# Designing a nanobody against a DUF4936 family protein

The target is a DUF4936 family protein from Pseudomonadota.

Target sequence: MTDLYVYYRVARPRLTEARAAAAAVLDTMAASSGVTGTLHQRADDALTWMEVYRNIPDADPFLVTLDAAVDAAGLMACLDGERHVERFILCA

Starting nanobody, numbered sequentially rather than by an antibody scheme: QVQLVESGGGLVQAGGSLRLSCAASGSSFSRDSLGWYRQAPGKQRELVATINSGGRTYYADSVKGRFTISRDNAKNTVYLQMNSLKPEDTAVYYCRHTRARFGIITDYWGQGTQVTVSS

The two are predicted to dock like this:
């Protein structure tokens, strides 16, 4: 089981579009995988967002589906830079 | 301290090729995301290509099939091979190194190298 932390910087002029696109990504992943993600912003930087996905059985196919959902929603066009992914496993 | 030095720009005829390099000093970039951006006069800076630490690449539609990004982690260098150049590719090209960890994103930018494509 893997937890994924996906974070990026939003381009300020595209903030409204980014919110709609990120919501669409979370909805797509919930429908396709059953994993309900949450969207957060840094407490000290409202343009740095983080998507959190927990309890993923197999991260590699999940990330492939996530990339497709991001492309379909047009989220990358709303960002300043790339999406960054960090993987964590629950300690035994 | 990270310092980025671009090279390889210049004047080239349409249909020609150039290879840009961006060398980094100070520390290893093996975990960084690397990229090339460009800014033409009177336009906003735009993404050209990126390559992440795992080697996954992304290209703007306008350069797809003509440009190739690559990285050499041992030399702390990112490359942009530009083929079939068009006058529309004329711009200042900047390399970008992005270091991201624990929800913190830090960007380093080069000073830029001019690419001019004549018809």
């Amino acid at each position: 089981m893997t937890d994924l932390y996906v974070y990026y910087r939003v381009a300020r002029p595209r903030l409204t579009e980014a919110r709609a696109a990120a919501a669409a990504v979370l909805d797509t992943m919930a429908a396709s995988s059953g994993v309900t993600g949450t969207l957060h912003q840094r407490a000290d930087d409202a343009l740095t967002w983080m998507e959190v996905y927990r309890n993923i059985p197999d991260a590699d196919p999940f990330l492939v589906t996530l990339d497709a959902a991001v492309d379909a929603a047009g989220l990358m066009a709303c960002l300043d830079g790339e999406r960054h992914v960090e993987r964590f496993i629950l300690c035994a | 301290q990270v310092q980025l030095v671009e090279s390889g720009g210049g004047l080239v005829q349409a249909g020609g090729s150039l290879r840009l390099s961006c060398a980094a000093s100070g520390s290893s970039f093996s975990r960084d995301s690397l990229g090339w951006y460009r800014q033409a006069p009177g336009k906003q800076r735009e993404l050209v290509a990126t390559i992440n630490s795992g080697g996954r690449t992304y290209y703007a539609d306008s350069v797809k099939g003509r440009f190739t990004i690559s990285r050499d982690n041992a030399k702390n260098t990112v490359y942009l091979q530009m083929n079939s150049l068009k006058p529309e590719d004329t711009a200042v090209y900047y390399c970008r190194h992005t270091r991201a960890r624990f929800g913190i994103i830090t960007d380093y930018w080069g000073q830029g190298t001019q690419v001019t494509v004549s018809s």

Nothing here has been measured: the structures and all effects on binding are a model's predictions.

## CDR3 and its neighbors at the target's strands

The first candidate pairs I104P with I105F and is far inferior to the starting design by the score. In CDR3, Ile105 lies against target Tyr7, Tyr8, Arg9 and His84, with a backbone hydrogen bond to Arg9, while Ile104 only grazes the target. The mutant has no reliable pose. Proline might distort the loop, but either mutation could be responsible.

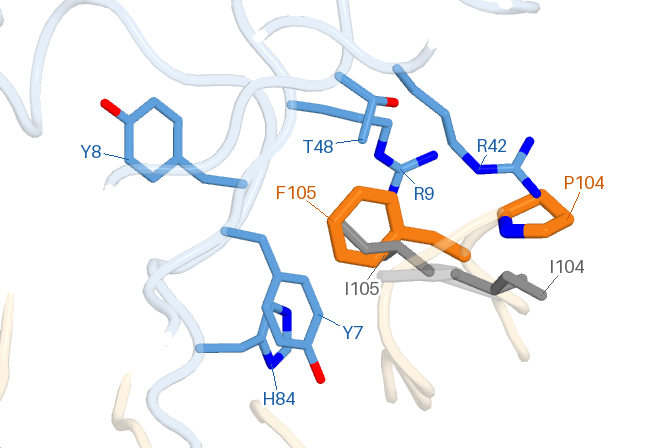
I104P and I105F near target Tyr7, Arg9 and His84, with old side chains gray, new ones orange and target residues blue. In every panel, a dashed line is a polar contact in that particular model; the description keeps to bonds found in a majority of the models.

T50A with R101F is expected to hurt. Thr50 in CDR2 hydrogen-bonds to target Glu82, which alanine's side chain cannot do, and Arg101 bonds through its backbone to target Tyr7. The model cannot place this candidate with confidence, so the actual losses are unknown.

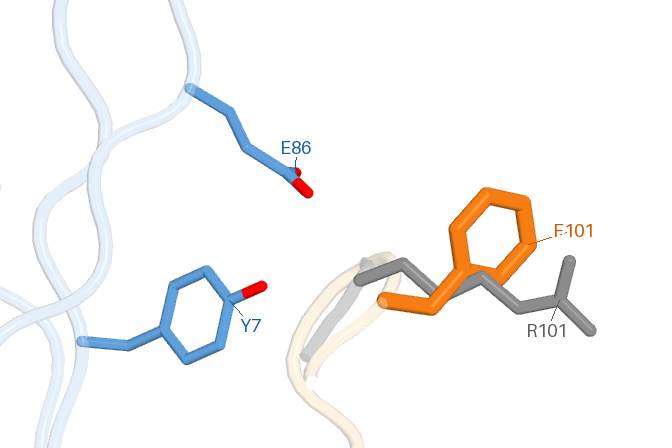
R101F beside target Tyr7 and Glu86.

With S33D and A100G, computed binding goes down, and the pose is uncertain. Ser33 in CDR1 hydrogen-bonds to target Glu82, a charge that aspartate might repel. Glycine removes the methyl group with which Ala100 can touch target Tyr7 and His84.

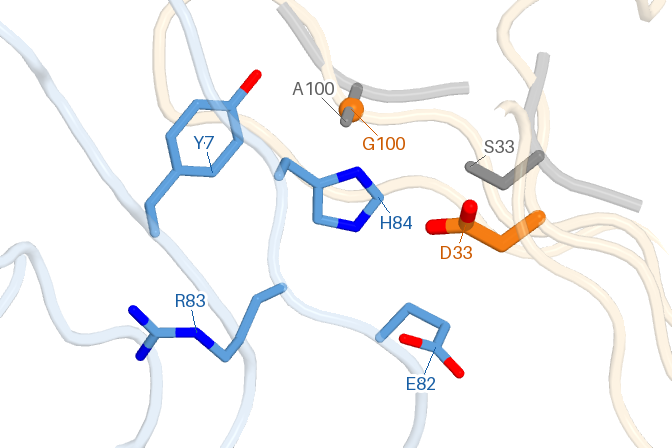
S33D and A100G near target Tyr7, Glu82 and His84.

The calculation disfavors R101F combined with G103L. The original residues make backbone hydrogen bonds to target Tyr7 and Arg42, respectively. No dependable pose emerges, though a side chain at 103 may restrict a loop shape that glycine allows.

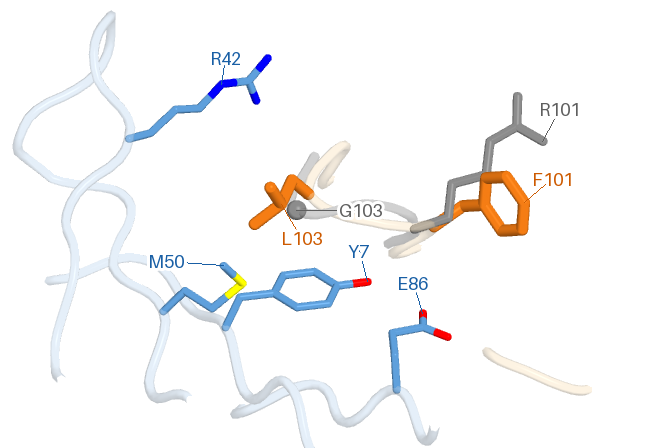
R101F and G103L with target Tyr7, Arg42 and Glu86.

F102W plus G103R is predicted to be severely damaging. Phe102 bonds through its backbone to target Glu86, next to Gly103's link to target Arg42. Both replacements add bulk, so crowding is plausible, but the complex is too uncertain to show it.

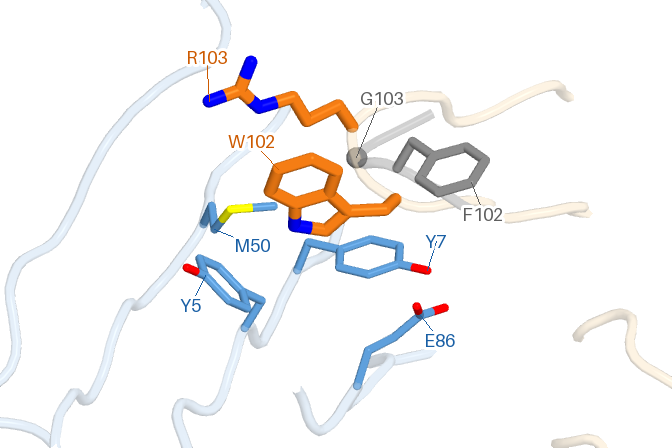
F102W and G103R near target Tyr7, Met50 and Glu86.

Computed binding drops sharply with I51L and F102V. Ile51 in CDR2 hardly reaches target Glu82, and valine could in principle keep Phe102's backbone bond to target Glu86. The old contacts do not explain why this candidate lacks a settled pose.

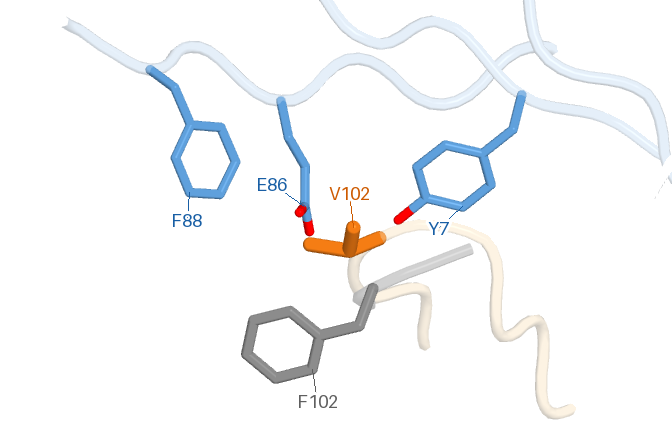
F102V beside target Tyr7, Glu86 and Phe88.

R56V with I104Y is inferior by the score. Valine cannot replace the salt bridge from CDR2's Arg56 to target Asp67, and tyrosine enlarges a residue that only brushes target Tyr7 and Arg42. Losing the charge pair may matter, but there is no trustworthy structure to check.

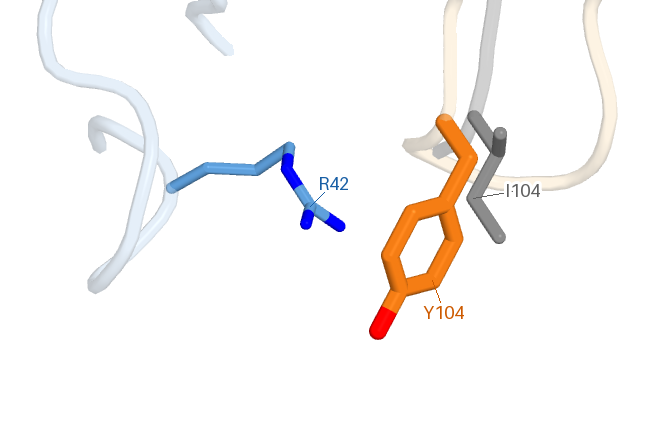
I104Y beside target Arg42.

F102H together with I105F is expected to help, and this candidate becomes the incumbent. His102 keeps the backbone bond to target Glu86, gains one to target Tyr7, and offers Glu86 a side-chain hydrogen bond that phenylalanine cannot make. Phe105 covers the same target patch as isoleucine, without the backbone bond to Arg9. The polar ring at 102 is a plausible source of the gain, although the mutations are not separated. Since Phe105 is acceptable here, proline becomes the likelier problem in the first candidate.

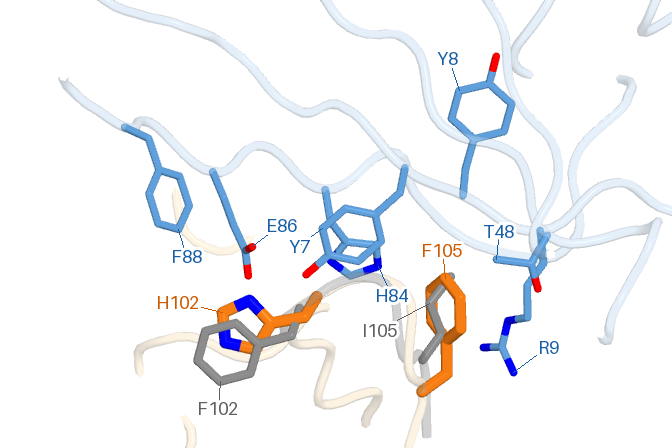
F102H and I105F among target Tyr7, Tyr8, Arg9, His84 and Glu86.

Adding S33D and the reversion H102F is disfavored by the calculation. Asp33 still rests on target Glu82 and gains a hydrogen bond to His84. Phe102 leans on target Glu86 and Phe88 but no longer hydrogen-bonds to Glu86. Elsewhere, Ala100 loses its hold on target Tyr7, and Arg56 its packing on target Asp67. This fits a preference for histidine at 102, though Asp33 may share the blame.

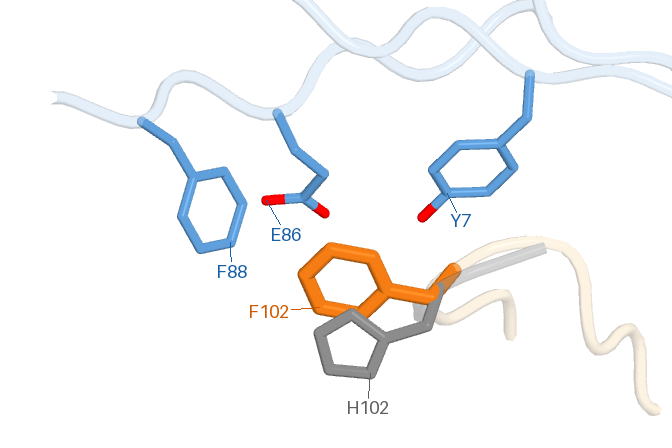
H102F with target Tyr7, Glu86 and Phe88.

## CDR2 and the helical face

S53D with G54R is predicted to be advantageous, and both mutations join the incumbent. Neither original residue has a steady contact, and Asp53 makes none either. Arg54, however, lies against target Leu63 and forms a salt bridge with Asp67. Arginine suits this helix, offering a hydrocarbon stem to the leucine and a positive tip to the aspartate, and it probably explains the gain. Binder Ser33 also picks up a hydrogen bond to target His84.

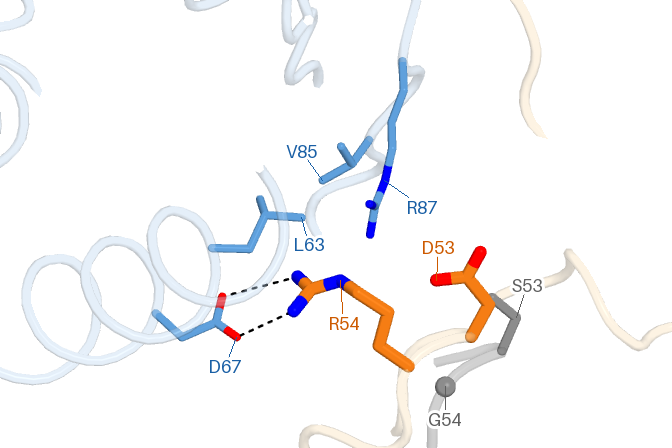
S53D and G54R near target Leu63 and Asp67.

## The contacts around target Tyr7 and Arg9

R101Y and F105Y together make computed binding go down. Tyr101 merely skims target Tyr7 and Glu86, giving up Arg101's backbone bond to Tyr7. Tyr105 keeps most of the phenylalanine's packing and hydrogen-bonds to the backbone of target Tyr8, but loses touch with Thr48. The new bond apparently does not make up for the losses.

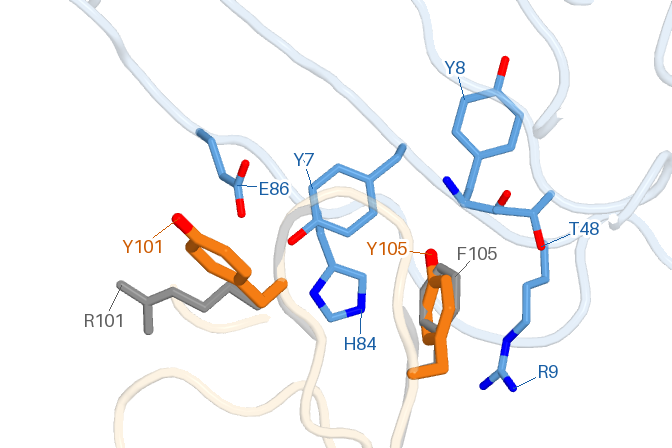
R101Y and F105Y near target Tyr7, Tyr8, Thr48 and Glu86.

R31S with R96L is expected to hurt. Position 31 in CDR1 has no lasting contact before or after. Arg96 in CDR3 sits close to the like charge of target Arg9 but forms a salt bridge with target Asp80, and leucine has neither interaction. The bridge seems to be worth more than relief from the repulsion.

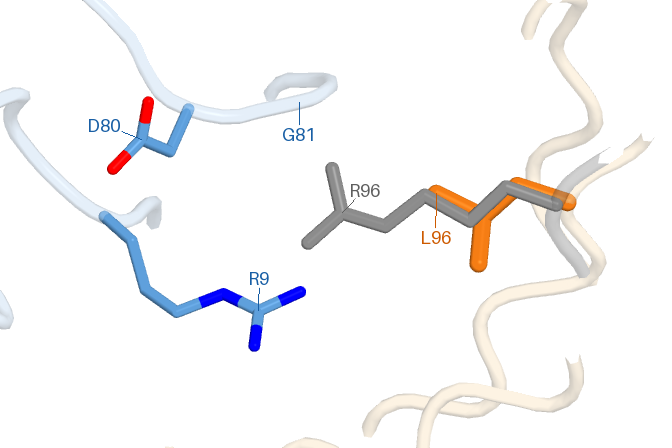
R96L beside target Arg9 and Asp80.

The candidate carrying R101G and F105L is inferior by the score. Gly101 retains the backbone bond to target Tyr7, and Leu105 regains one to Arg9 while losing contact with Thr48. The neighbors change too: Ala100 and His102 lose their backbone bonds to Tyr7, and His102 its side-chain bond to target Glu86. A looser loop is one possible reading.

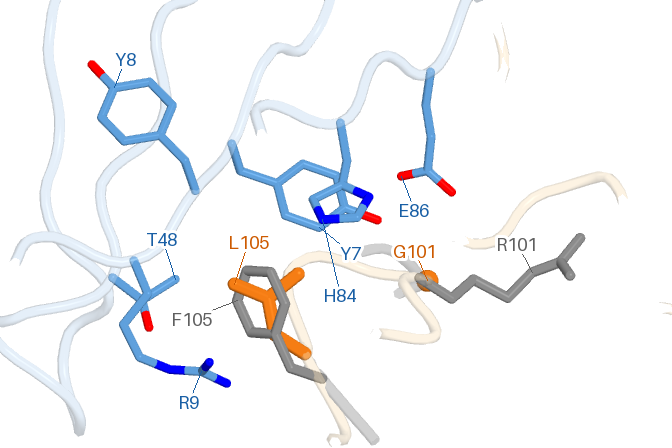
R101G and F105L with target Tyr7, Arg9, Thr48 and Glu86.

The calculation favors A100G with I104E, making this the new incumbent. Gly100 keeps its backbone bond to target Tyr7 but gives up alanine's packing on Tyr7 and His84. Binder Thr98 now rests on His84, while His102 loses its backbone bond to Tyr7. Glu104 only just reaches target Tyr7 and Arg42. Its charge may suit the arginine, but no salt bridge appears, and the contacts leave the gain largely unexplained. A100G's earlier loss may therefore have come from its partner, S33D.

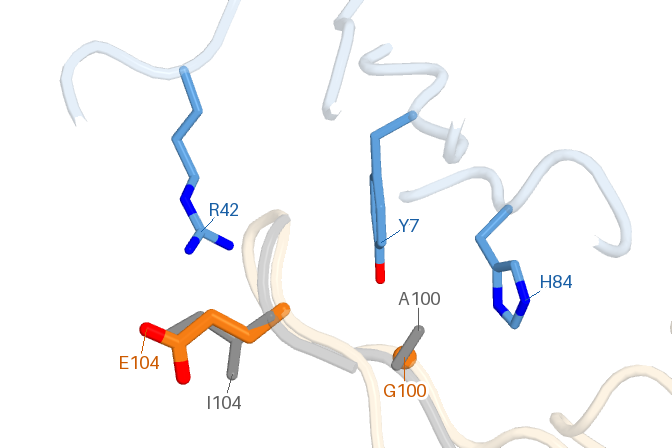
A100G and I104E near target Tyr7, Arg42 and His84.

## The contacts with target His84, Glu86 and Arg42

S33K with H102T is predicted to be severely damaging. Lys33 packs against target Glu82 and His84 but lacks serine's hydrogen bond to His84. Thr102 preserves the bonds to target Glu86 and adds a backbone bond to Tyr7. Glu104 gains a salt bridge to target Arg42 and Tyr58 meets target Ala77, while Arg54 leaves target Leu63. Lysine may fit poorly at 33, but these exchanges do not account for so large a drop.

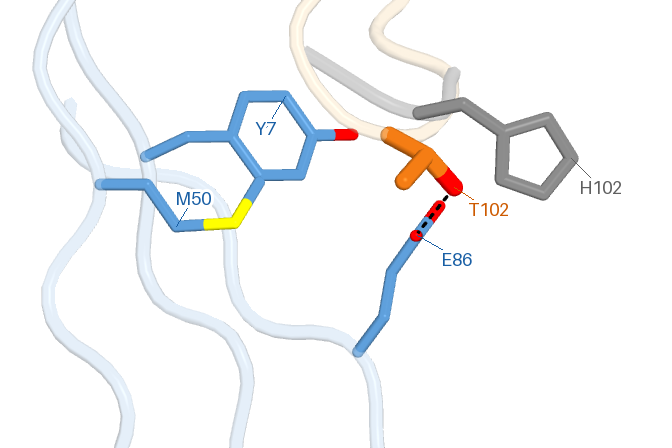
H102T beside target Tyr7, Met50 and Glu86.

With G103I and E104L, computed binding falls steeply and no credible pose remains. Gly103 supplies the backbone bond to target Arg42, whereas Glu104 has little contact to lose. Leucine, arginine and isoleucine at 103 have each accompanied an uncertain pose, which suggests a need for glycine, although none is tested alone.

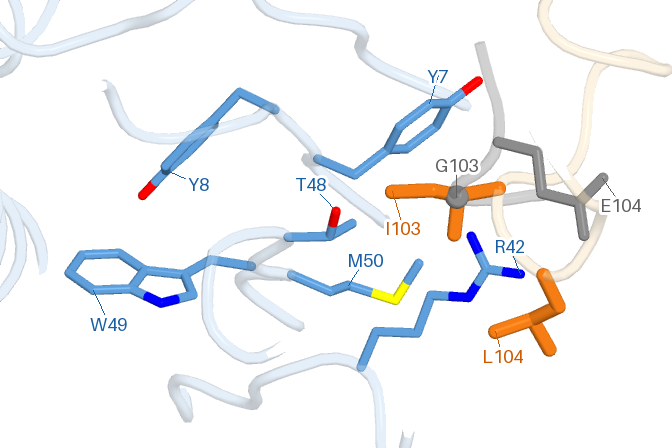
G103I and E104L near target Tyr7, Arg42 and Met50.

## What this target wants from a binder

The best design overall carries S53D, G54R, A100G, F102H, I104E and I105F. It is far superior to the start by the score, and its predicted interface is confident.

Final sequence: QVQLVESGGGLVQAGGSLRLSCAASGSSFSRDSLGWYRQAPGKQRELVATINDRGRTYYADSVKGRFTISRDNAKNTVYLQMNSLKPEDTAVYYCRHTRGRHGEFTDYWGQGTQVTVSS

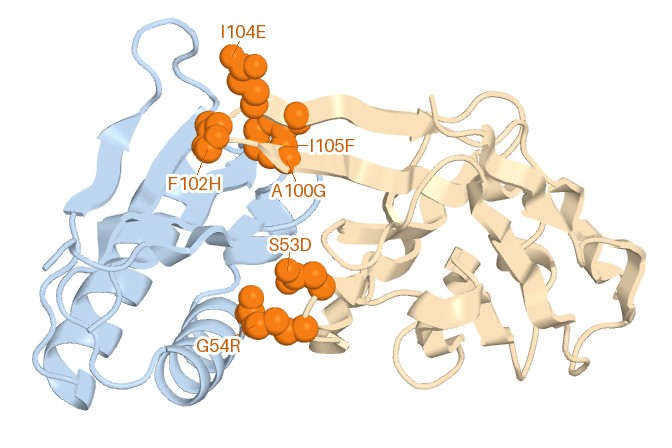
The final complex, with the target pale blue, the binder pale orange and side chains that differ from the start as orange spheres.

The predictions favor a CDR3 whose backbone bonds to target Tyr7 from positions 100 and 101, to Glu86 from 102, and to Arg42 from 103. They favor Arg101, a hydrogen-bonding histidine at 102, and glycine at 103. At 105 they favor phenylalanine spread over target Tyr7, Tyr8, Arg9 and His84, with binder Thr98 also touching His84. Gly100 and Glu104 are favored as a pair, for unclear reasons.

Around that loop, the preferred design matches the target's charges. Binder Arg54, Arg56 and Arg96 pair with target Asp67, Asp71 and Asp80, respectively, and binder Asp107 pairs with target Arg9. Small polar residues, Ser33 and Thr50, serve target His84 and Glu82. Binder Asn52 adds packing on Glu82, and Tyr58 on target Met76.

The calculations argue against a charge at 33, a side chain at 103, proline or large nonpolar replacements at 104, and the loss of Thr50, Arg56, Arg96 or Arg101. Every candidate changes two residues, so these preferences for individual positions remain inferences.